# Reviewing a minibinder for a BrnT family toxin

The binder covered an exposed strand edge, an adjoining face of the sheet and parts of the nearby helices on a BrnT family toxin from an Anaerolineales bacterium. The structures were modeled, not measured, so every effect on binding is a prediction.

Target sequence: MQSIEIVIIELLWDDWNIEHIARHDVVPDEVELSLTDEHAVFLKAKENRVMVLGRAGDRLISTVMNEQATKGQYYVITARDMSKKERAFYRAQKGKHDE

Starting binder, 70 residues: RLAARFEGMRRLPNGNTILGLTAPLFPPPKPSPAERARYEREKAEELRAAEGDPDRREVIDAFYWALLNQ

Backbone model:
């Protein structure tokens, strides 16, 4: 079973979404870093939304973003620290140390 | 073959970020009936605890939607 890919060309930031994520002490740089995490998990959500579970430094970030009409453009809807359930899921996908 | 590819990141003068990223979307496994029931209970409990916090509710909805819908 093959995975579908996500292609991200541009992240859209405006005063609204920057202020929105600031309520959770998250800045755009942290969202962007979390997307570049080599272990990030990209989940297809309802409609055109994508959820990303990724690490930015010592923080584990959950981001929800929505693909715009222009393919590859994503508007960040919200971002915050991962919940306990999300962290467990992220760590399980990152892999186990088994042989 | 399907590995994440990251080509770079640059902030534009308008505040947006150009990001050259291609990554696989994770296809969650179809939940068993027991797992589905558990995810529904967890979702309801987490949404109840997140009353008045629309940002948290947005993330909860997205997470459990991904697990419950294939």
């Amino acid at each position: 079973m093959q995975s579908i890919e996500i292609v991200i060309i541009e992240l859209l930031w405006d005063d609204w979404n920057i202020e929105h994520i600031a309520r959770h002490d998250v800045v755009p740089d942290e969202v962007e870093l979390s997307l570049t995490d080599e272990h990030a998990v990209f989940l297809k959500a309802k409609e055109n939304r994508v959820m990303v579970l990724g690490r930015a430094g010592d923080r584990l970030i959950s981001t929800v973003m929505n693909e715009q009409a222009t393919k590859g453009q994503y508007y960040v809807i919200t971002a915050r620290d991962m919940s306990k359930k999300e962290r467990a899921f992220y760590r399980a996908q990152k892999g186990k140390h088994d042989e | 073959r399907l590995a994440a590819r990251f080509e770079g990141m640059r902030r534009l003068p308008n505040g947006n970020t150009i990001l050259g990223l291609t990554a696989p979307l994770f296809p969650p496994p179809k939940p068993s009936p027991a797992e589905r029931a558990r995810y529904e209970r967890e979702k309801a409990e987490e949404l109840r605890a997140a009353e008045g916090d629309p940002d948290r509710r947005e993330v909860i909805d997205a997470f459990y939607w991904a697990l419950l819908n294939q």

The binder's second strand paired with the target's backbone along I6 to L11, and the following loop lay against target F42. Its second helix ran from target H20 and H24 across M51 to L43 and F89. Each mutant was compared with the template, the best design up to that point.

## 1. L25->I

L25->I, in the binder's loop, left predicted binding about the same. Isoleucine kept the backbone hydrogen bond to target I4 and the contacts with E5, I6 and F42, but traded packing against I4 for K44. New salt bridges from binder D53 and R56 to target R80 and E86 brought no net benefit.

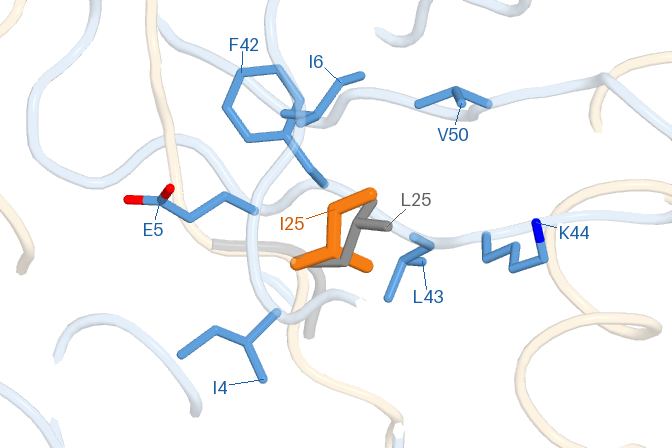
L25->I near target I4, I6, F42 and K44, with the old side chain gray, the new one orange and target residues blue. Only one of the repeated predictions is pictured each time, with dashes for its possible hydrogen bonds; a bond that most other predictions lack is treated as absent in the text.

## 2. L21->Y

The second-strand mutant L21->Y was predicted to bind more weakly. Leucine had nestled among target I8, L35 and F42. Tyrosine kept those neighbors, reached T36 and hydrogen-bonded to the backbone of L35. Despite the extra contacts, a larger, polar-tipped ring probably fitted this greasy site less well.

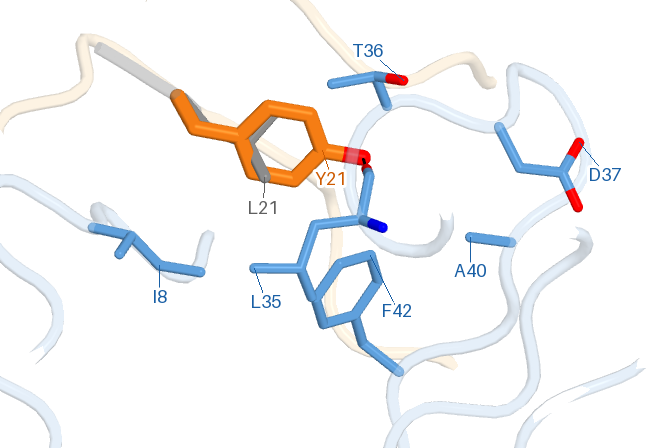
L21->Y with target I8, L35, T36 and F42.

## 3. D55->R

D55->R, in the second helix, ranked worse. Aspartate had hydrogen-bonded to target H20 and H24 and touched T78. The long, positive arginine instead engaged target D14, W16 and Y75, while binder E42 and E58 lost their salt bridges to target K85 and R49. The new partners apparently did not repay the disruption.

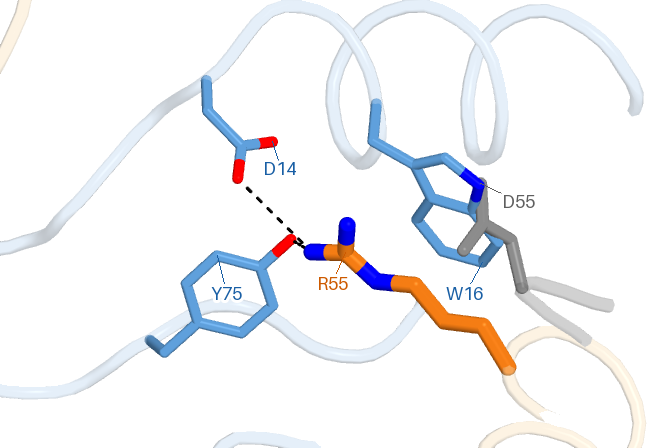
D55->R with target D14, W16 and Y75, the old binder laid onto the new pose.

## 4. F6->M

With F6->M in the first strand, expected affinity was essentially unchanged. Both side chains rested against target T36, suggesting that this contact did not require a ring. Binder L19 lost touch with target I8 at no evident cost.

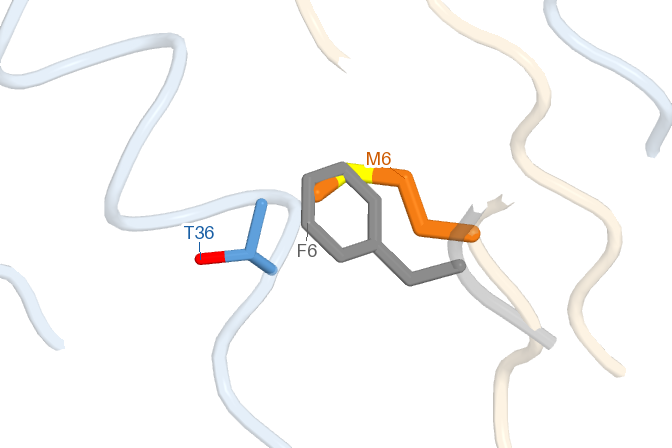
F6->M beside target T36.

## 5. T17->H

Predicted binding was weaker for T17->H in the second strand. Threonine had hydrogen-bonded to target E32 and paired with L11 through its backbone, whereas histidine only grazed E32. Binder R11 also lost its salt bridges to target D29 and E32, and binder N16 its hydrogen bond to target E10. The bulkier ring seemed to unsettle this whole polar network.

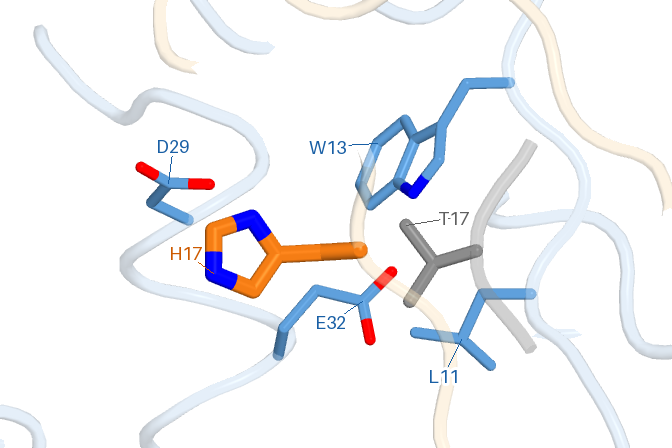
T17->H with target L11, W13, D29 and E32.

## 6. I18->Y

I18->Y, also in the second strand, ranked level with the template. Its contact shifted from target E10 to I9. In the binder's loop, P28 gained contact with target L43 as F26 lost L43 and F89, a rearrangement with no clear net effect.

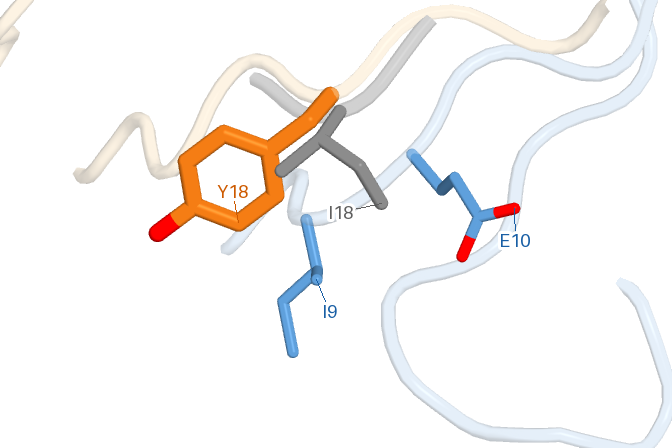
I18->Y beside target I9 and E10.

## 7. V59->A

The second-helix substitution V59->A made little difference to predicted binding. Valine had leaned against target R80, while the smaller alanine only brushed M51, R80 and E86. Valine's extra bulk therefore seemed to contribute little.

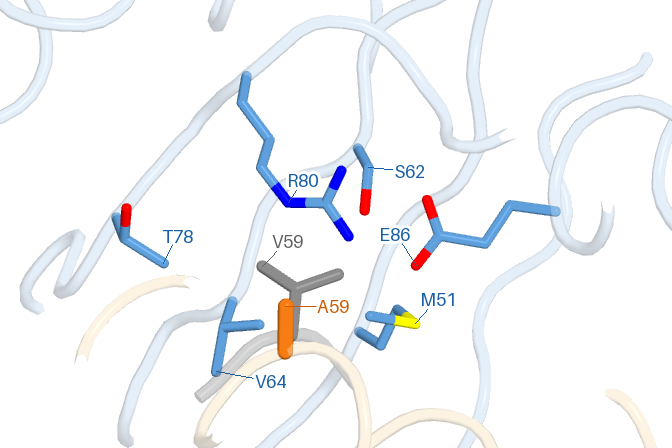
V59->A near target M51, R80 and E86.

## 8. E46->K

E46->K, in the first helix, was expected to reduce affinity. Neither side chain made more than slight contact with target K85, but binder E42 stopped packing against that lysine. Charges act over a distance, so turning a negative neighbor of K85 into a positive one plausibly introduced repulsion.

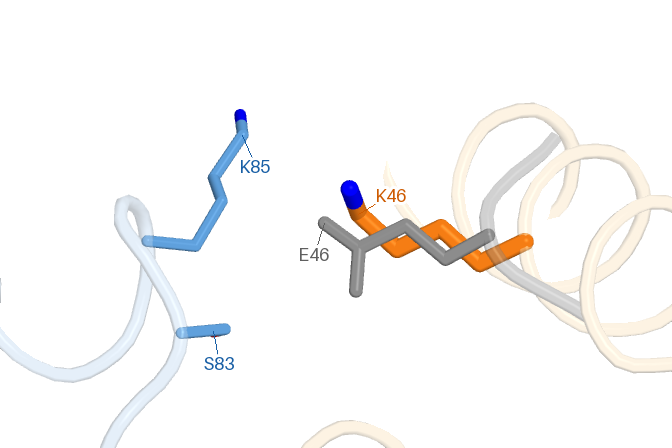
E46->K near target S83 and K85.

## 9. I18->T

By the score, I18->T was comparable to the template. Threonine gave up isoleucine's packing against target E10, only skimming I9 and E10, while binder L19 exchanged target L11 for E10. Together with the tyrosine mutant, this suggested a position tolerant of both size and polarity.

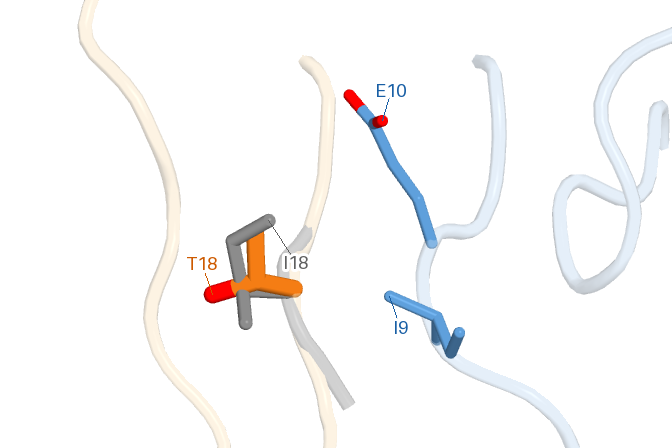
I18->T beside target I9 and E10.

## 10. R5->Y

The first-strand mutant R5->Y was predicted to bind about as tightly as the template. Arginine's salt bridge to target E5 disappeared, and tyrosine found no lasting partner. That ion pair may have been worth little, as is common where water competes for the charges.

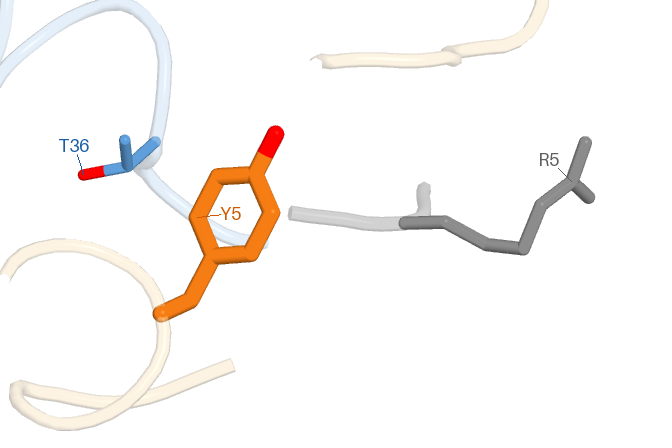
R5->Y with target T36, the old binder laid onto the new pose.

## 11. A23->L

A23->L, in the second strand, was inferior by the score. Leucine preserved alanine's backbone bond to target I6 and its contact with F42, and added packing against I6. However, binder F26 lost its backbone hydrogen bond to target F42 and its contact with V41. The added bulk probably displaced the neighboring loop.

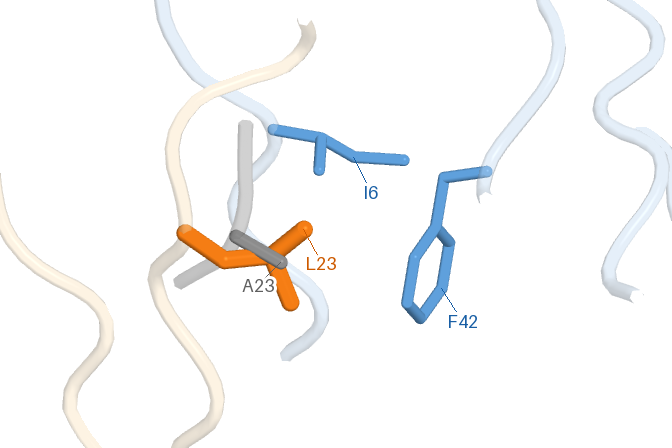
A23->L with target I6 and F42.

## 12. A66->T

Predicted binding weakened with A66->T in the second helix. Like alanine, threonine touched target L43, and it added a hydrogen bond to the backbone of K44. The contacts did not explain the decline, though a branched, polar side chain may have been awkward here, and threonine favors helices less than alanine does.

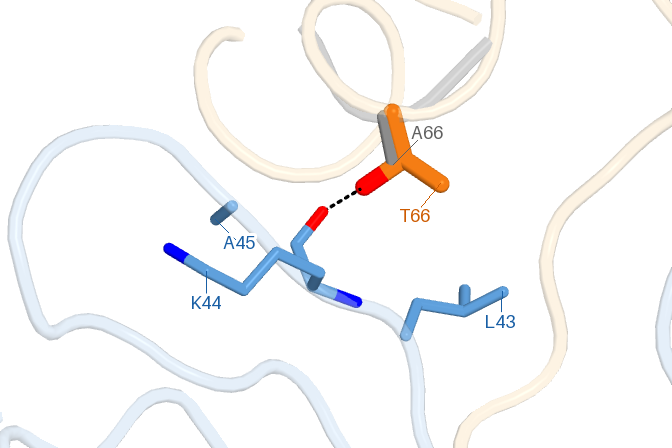
A66->T with target L43, K44 and A45.

## 13. L25->F

The loop mutant L25->F was predicted to bind more tightly and became the template. Phenylalanine retained leucine's backbone bond to target I4 and its contacts with I4, E5, I6 and F42, and extended to L43, K44 and V50. The broad ring likely filled this largely hydrophobic patch more completely. A salt bridge between binder D53 and target R80 also formed, but it had appeared with isoleucine to no advantage, making the ring the likelier explanation.

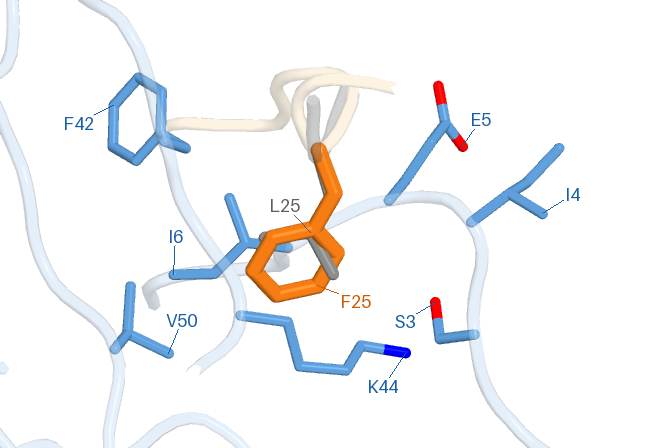
L25->F among target I4, E5, I6, F42, K44 and V50.

## 14. L19->F

L19->F, in the second strand, ranked alongside the new template. The backbone bond to target I9 and the contacts with I8 and L11 persisted, and the ring also reached E32 and L35. There was evidently room for a larger hydrophobic group, but no predicted reward.

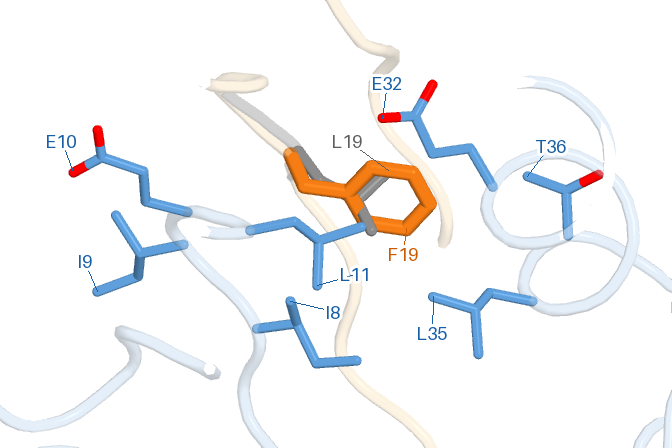
L19->F with target I8, L11, E32 and L35.

## 15. L12->R

Expected affinity held steady with L12->R in the binder's first strand. Leucine had scarcely reached target E10, whereas arginine formed a salt bridge with it. As at binder position 5, an ion pair from this strand seemed to matter little.

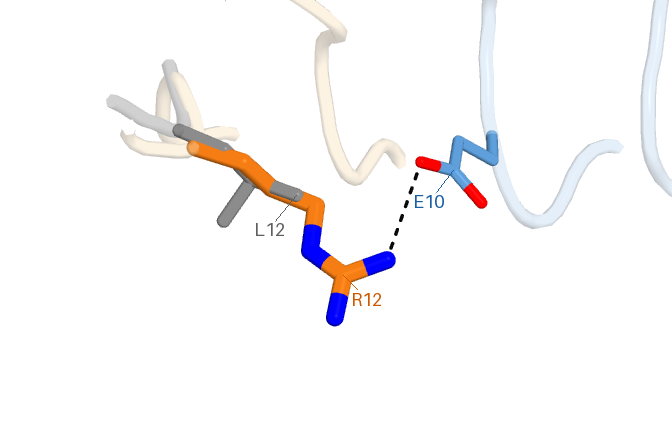
L12->R beside target E10.

## 16. D55->N

D55->N had no clear effect on predicted binding. Asparagine kept the hydrogen bond and packing with target H20 but lost both with H24. Set against the arginine mutant, this suggested that a short polar side chain mattered more here than negative charge.

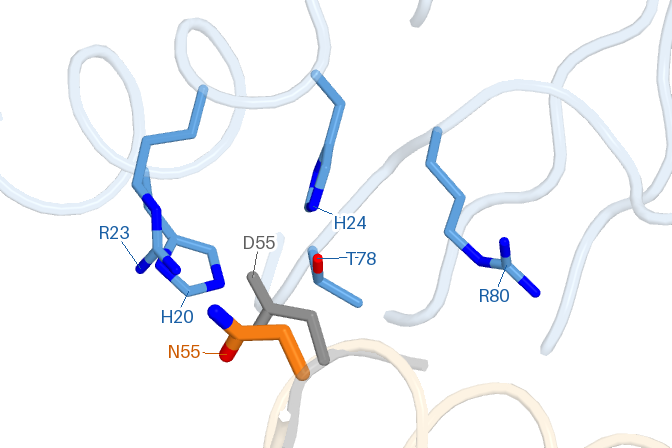
D55->N near target H20, H24, T78 and R80.

## 17. A66->D

A66->D ranked far worse. Alanine had sat against target L43, but the mutant could not be placed on the target with confidence, so its contacts were unknown. Pressing a charge against a leucine would be costly, and both this and the threonine result pointed to a small, nonpolar site.

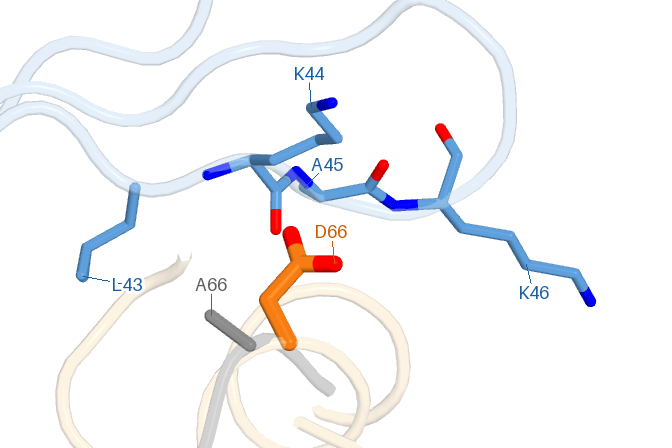
A66->D near target L43, K44, A45 and K46, the mutant laid onto the template's pose.

## 18. E58->Q

E58->Q, in the second helix, was superior by the score and was carried forward. Glutamate had formed a salt bridge with target R49 and touched V64. Glutamine made only glancing contact with R49, I77 and T78, while binder D55 gained a hydrogen bond to target T78. The contacts did not fully explain the gain, although a neutral amide may have been easier to accommodate near target V64 and I77.

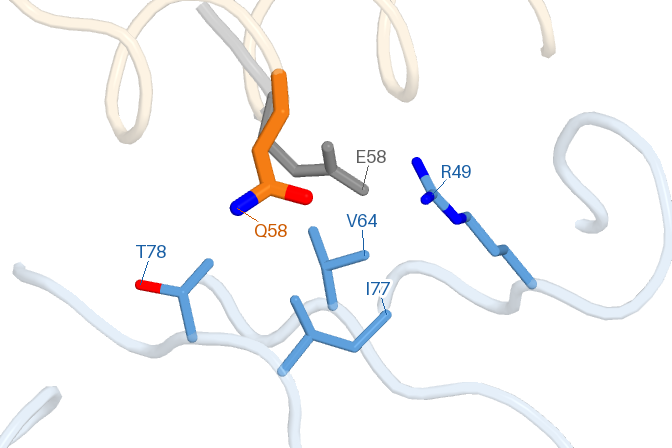
E58->Q with target R49, V64, I77 and T78.

## 19. L21->W

Predicted binding was far weaker with L21->W. Tryptophan kept the backbone bond to target I8 and touched I8 and F42, but lost L35. Binder A23 also parted from target F42, and binder F25 from target E5 and V50. As with tyrosine, the ring was probably too large, and here the strain seemed to spread into the loop.

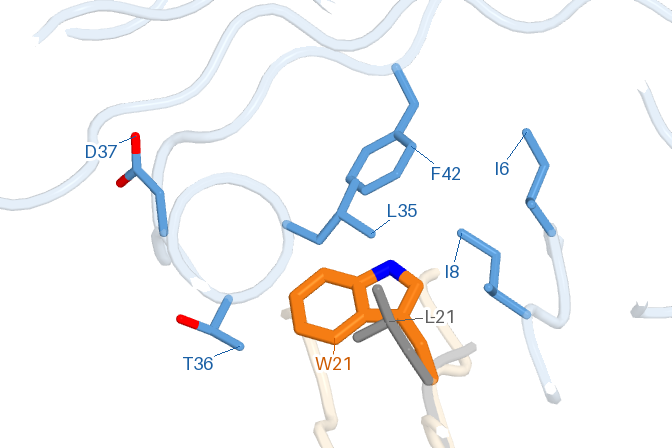
L21->W with target I6, I8, L35 and F42.

## The final design

The best design combined L25->F and E58->Q. It ranked far better than the starting binder, and its interface was modeled with confidence.

Final sequence: RLAARFEGMRRLPNGNTILGLTAPFFPPPKPSPAERARYEREKAEELRAAEGDPDRRQVIDAFYWALLNQ

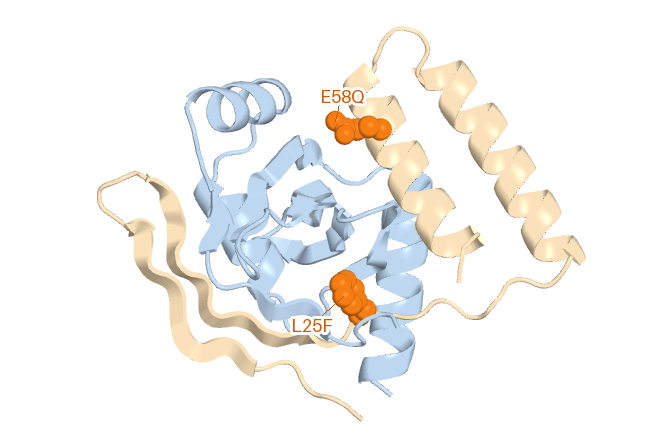
The final complex, with the target pale blue, the binder pale orange and the side chains that differ from the start as orange spheres.

## What the predictions favored

The predictions favored a binder strand paired with target I6 to L11, with side chains sized to each site. Binder position 21 suited leucine against target I8, L35 and F42, and position 23 suited alanine. Position 25 rewarded an aromatic ring spanning target I4, I6, F42 and V50. Threonine at binder position 17 supported the polar network around target E32.

In the second helix, they favored a short polar residue at 55 facing target H20, glutamine over glutamate at 58, and alanine at 66 against target L43. Binder F26 and F63 both contacted target L43 and F89 in the final model, but neither was varied. Binder positions 5, 6, 12, 18, 19 and 59 tolerated the substitutions tried.

The changes to avoid were large rings at binder positions 17 and 21, extra bulk at 23, arginine at 55, polar or charged groups at 66, and lysine at 46 near target K85. An added hydrogen bond or salt bridge was not in itself a reliable sign of stronger predicted binding.